Engineer: The target is a SatD family protein from Longimonas sp.: MLHLCAVLTGDVIQSEAGATTGPIAEHLHAAHERVQPAYAEAAPHPISVFRGDSWQLVVTNPAYALHIAVAFRVAVRRHAQRDTRVAIAVDTVDALDTTQVTQSTGPAFKRSGEMLDTLEKPYRMRCVVPESAPHAVGLAASALTDMADHLATHWTDAQAQAIHLNLTARAMNRTVSQRELAEQWHPQAVSQQAFSKHLQHAHWQRLEDALERYQALLSNTIPISI

The starting design is an 85-residue minibinder: MQELIDRAARFDPEARESLERHLAWYEKQRRQLDEAGASKEEREEIRAWARDLFDKLRAHFLKKHPGNEDAREVFAEIHRRLFDN

How does it sit?

Analyst: Helices 2 and 3 face the target. Binder W25 lies against target T221 and P223, binder W49 covers the target's S132–P134 loop and I222, and binder L53, L57 and H60 meet the target's N-terminal stretch. Every structure and outcome here is a computed prediction, not an experimental finding.

Engineer: What does Q29→Y in helix 2 do?

Analyst: It gives a predicted loss. Glutamine hydrogen-bonds to the backbone of target N220, whereas tyrosine rests against T221. Binder I46 picks up target P134, but the new packing apparently cannot replace that bond.

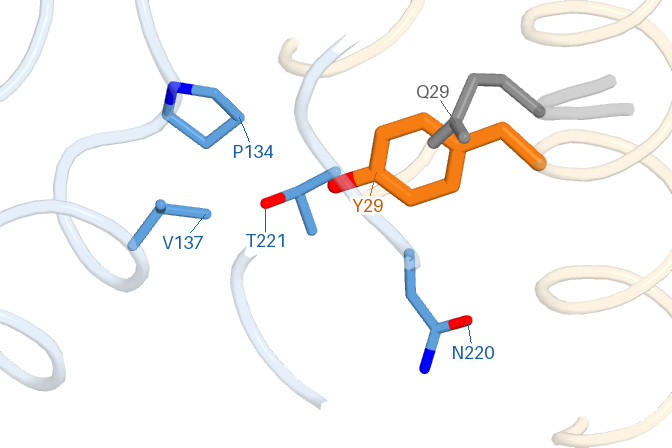
Q29→Y near target N220 and T221, with the old side chain gray, the new one orange and target residues blue. Only one of the repeated predictions is pictured each time, with dashes for its possible hydrogen bonds; some don't hold up in repeat predictions, and the text doesn't count them.

Engineer: And E14→G, in the same helix?

Analyst: The prediction hardly moves. Glutamate touches target M1 and glycine has no lasting contact, so that touch seems dispensable. The starting design remains our reference.

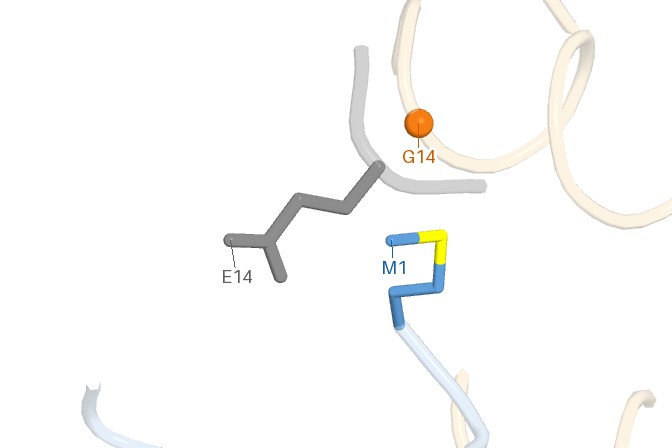
E14→G beside target M1.

Engineer: What about W49→F in helix 3?

Analyst: A predicted gain, and it becomes the reference. Phenylalanine keeps tryptophan's contacts with target S132, A133, P134 and I222 and adds P130, while binder I46 meets target P134. The smaller ring probably fits this loop better.

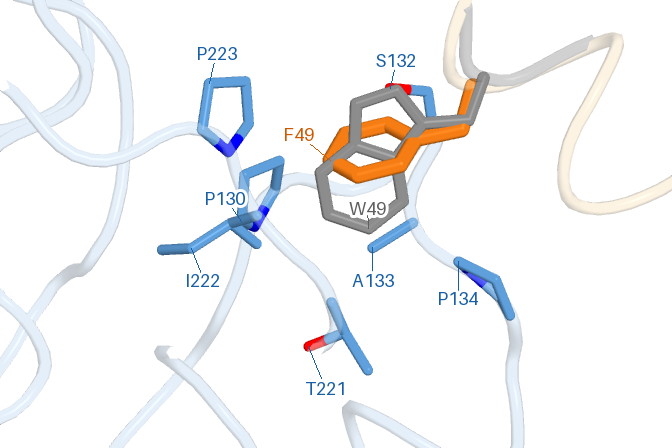
W49→F among target P130, S132, A133, P134 and I222.

Engineer: How does H60→L fare, farther along that helix?

Analyst: About level, so it is not kept. Histidine contacts target L2, and leucine reaches M1 as well, to no evident benefit.

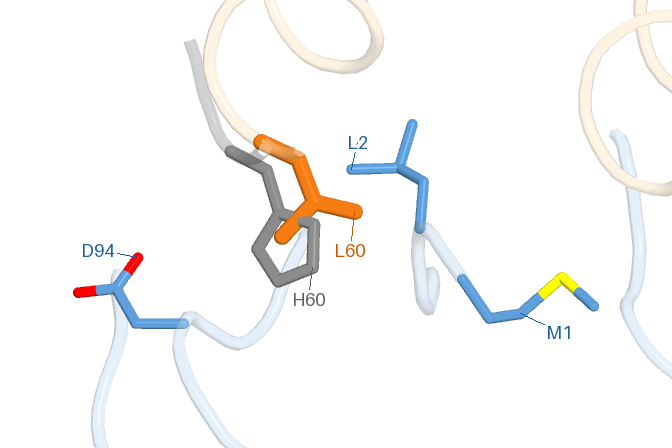
H60→L near target M1 and L2.

Engineer: What comes of K28→S + E45→L, spanning helices 2 and 3?

Analyst: A large predicted loss. In the reference, binder K28 grazes target S219 and N220, and binder E45 leans on target P134. The variant cannot be placed reliably. Those modest contacts don't explain so large a drop, and neither swap can be blamed alone.

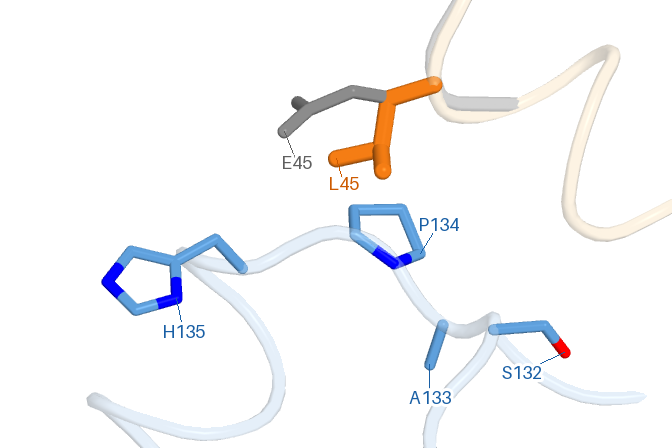
E45→L near target P134 and H135, with the variant overlaid on the earlier design's pose.

Engineer: Does reversing a charge with E14→K matter?

Analyst: There is no real predicted change. Lysine lies against target M1 as glutamate does, suggesting that charge matters little here. E14 stays.

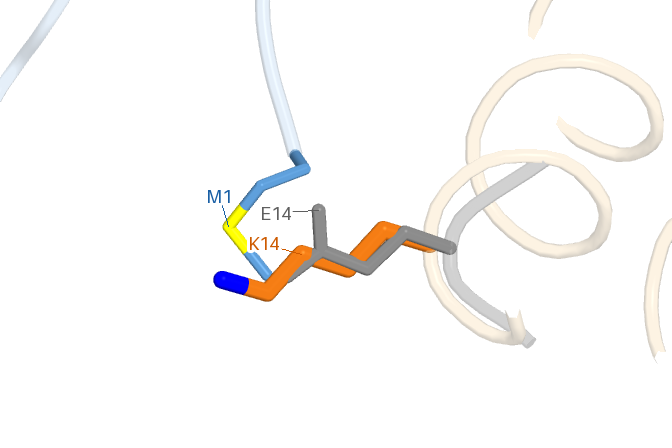
E14→K beside target M1.

Engineer: And K56→R in helix 3?

Analyst: This step brings a predicted gain and is carried forward. Lysine only skims target L2, D91 and T92. Arginine forms a salt bridge with D91 and both hydrogen-bonds to and rests against T92. Its longer reach and broad guanidinium group likely let it engage these strand residues together.

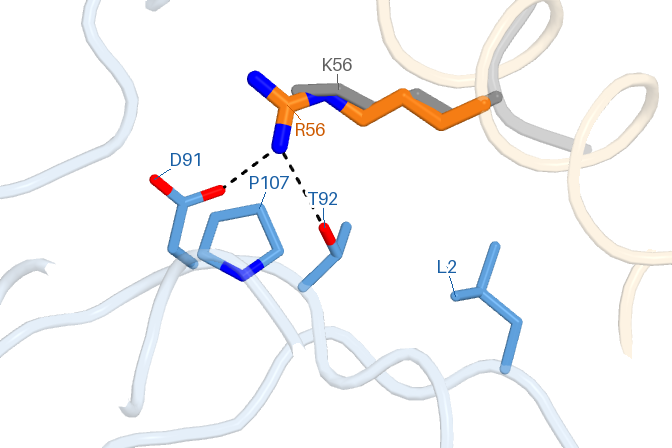
K56→R near target L2, D91 and T92.

Engineer: What about S18→D in helix 2 with a helix 3 swap, S18→D + L53→M?

Analyst: The pair comes out even and is set aside. Serine brushes target M1 and L2, while aspartate contacts M1 and hydrogen-bonds to the L2 backbone. Methionine keeps leucine's contacts with target L4 and P223, and binder F49 also reaches P223. The added contacts bring no net advantage.

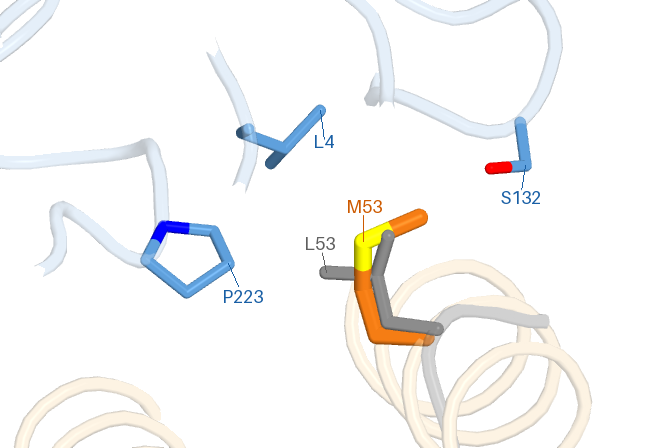
L53→M near target L4 and P223.

Engineer: What happens with F49→H?

Analyst: The result is a predicted loss, so F49 stays. Histidine hydrogen-bonds to target S132 and the T221 backbone but gives up P130 and I222. Nearby contacts shift too, with binder W25 moving its backbone bond from target T221 to N220. This largely nonpolar patch seems to value a hydrophobic ring over added hydrogen bonds.

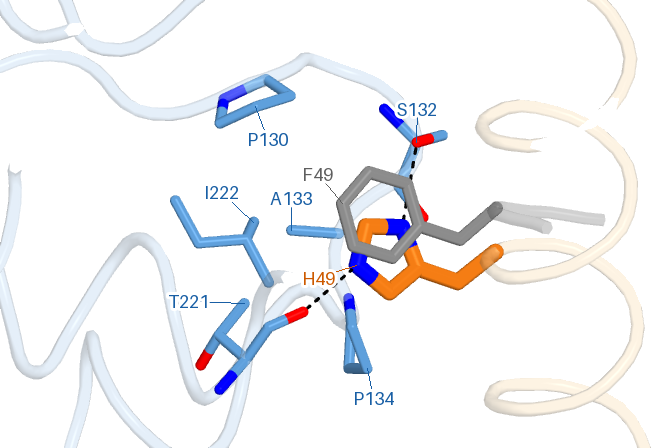
F49→H among target P130, S132, T221 and I222.

Engineer: And R56→H?

Analyst: That swap causes a large predicted loss. Histidine still touches target T92 and bonds to the V93 backbone, but the D91 salt bridge and T92 hydrogen bond disappear. Being shorter and mostly neutral, it is probably a poor partner for the aspartate.

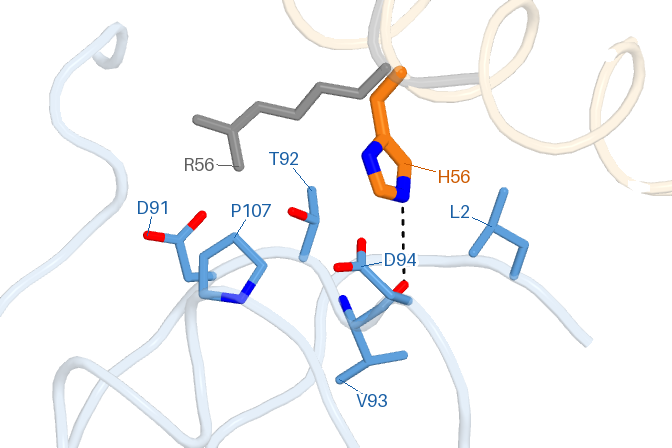
R56→H near target D91, T92 and V93.

Engineer: How about E17→K + L53→I, in helices 2 and 3?

Analyst: Essentially a tie, and the reference holds. Either residue at binder position 17 only grazes target M1, and isoleucine meets target L4 and P223 just as leucine does.

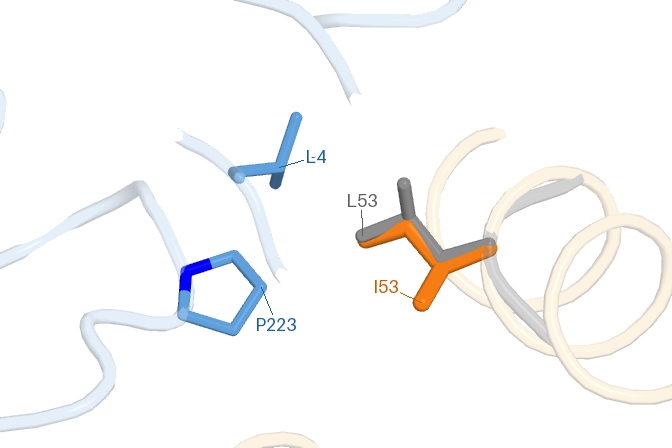
L53→I near target L4 and P223.

Engineer: What does K28→G + R56→A give?

Analyst: A large predicted loss. In the reference, binder K28 hydrogen-bonds to target N220, and binder R56 engages target D91 and T92. Both long side chains go, and the variant has no dependable placement. Losing arginine plausibly hurts, and glycine may also loosen helix 2, but this step cannot separate the effects.

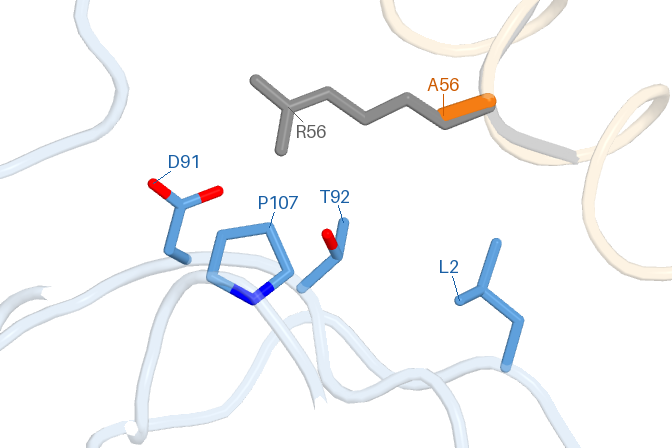
R56→A near target D91 and T92, with the variant overlaid on the earlier design's pose.

Engineer: And E17→L alone?

Analyst: Neither gain nor loss is predicted, so E17 stays. Leucine, like glutamate, scarcely reaches target M1, probably leaving it little surface to bury.

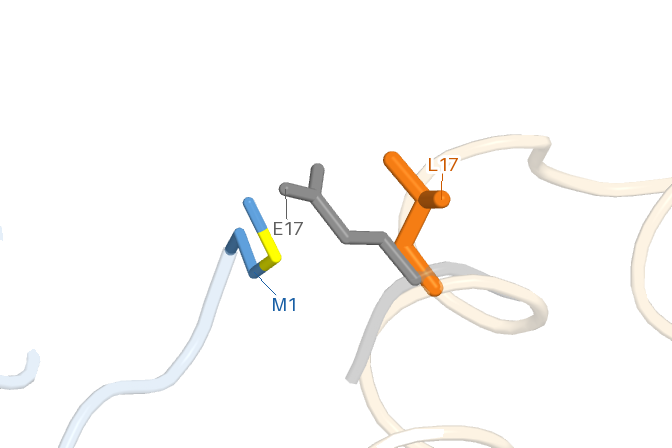
E17→L beside target M1.

Engineer: What about I46→W in helix 3?

Analyst: It yields a predicted gain and becomes the reference. Isoleucine touches only target P134, while tryptophan extends to V137 and T221 as well. The broad ring appears to fill space that isoleucine leaves open.

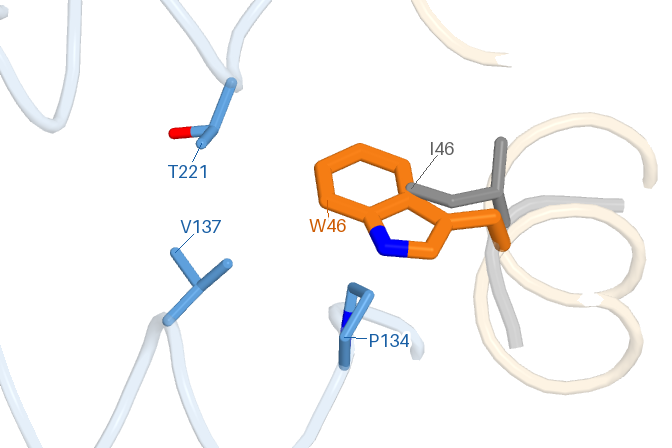
I46→W among target P134, V137 and T221.

Engineer: And H22→I + F61→Y, in helices 2 and 3?

Analyst: Together they make a predicted gain, and both are kept. Binder position 22 trades target P223 for I226, a suitably nonpolar partner for isoleucine. Binder F61 has no stable contact, but tyrosine, with its added hydroxyl, hydrogen-bonds to the backbone of target M1. Binder R21 also gains hydrogen bonds to target S225. Either swap, or both, could be responsible.

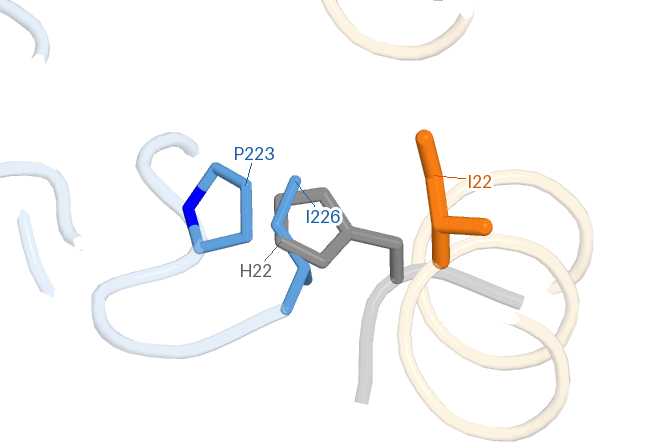
H22→I near target P223 and I226.

Engineer: Which design is best overall?

Analyst: That one, carrying H22→I + I46→W + W49→F + K56→R + F61→Y. It is a large predicted gain over the start, with a confidently modelled interface: MQELIDRAARFDPEARESLERILAWYEKQRRQLDEAGASKEEREEWRAFARDLFDRLRAHYLKKHPGNEDAREVFAEIHRRLFDN

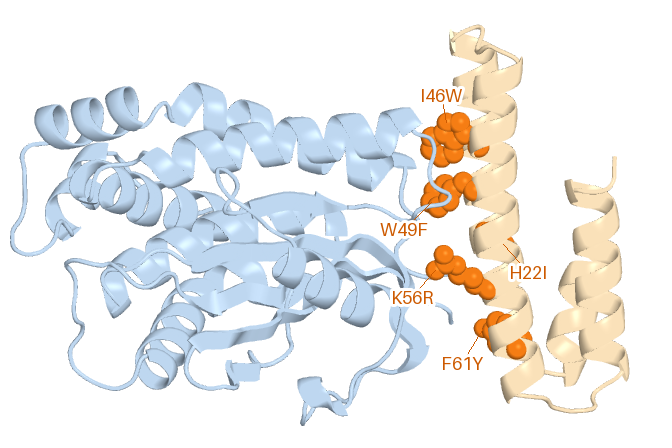
The final complex, with the target pale blue, the binder pale orange and side chains that differ from the start as orange spheres.

Engineer: So what does this target want from a binder?

Analyst: The predictions favor aromatic rings around the target's P134 loop, each sized to its site: a large tryptophan at binder position 46 and a smaller phenylalanine at 49. Beside them, binder position 53 accepts leucine, and apparently methionine or isoleucine, against target L4 and P223. At binder position 56 they favor arginine, long and positive enough to pair with target D91 while bonding to T92.

Around that core, binder W25 lies on target P223, and the polar binder residues K28, Q29 and Q32 hydrogen-bond to target N220. Binder I22 and Y61, favored as a pair, engage opposite ends of the target chain.

The predictions argue against histidine at binder positions 49 and 56, and against tyrosine at 29. Replacing binder K28 or E45 also deserves caution, though that evidence comes only from paired swaps. Binder positions 14, 17 and 60, near the target's N-terminus, seem indifferent to the swaps tried.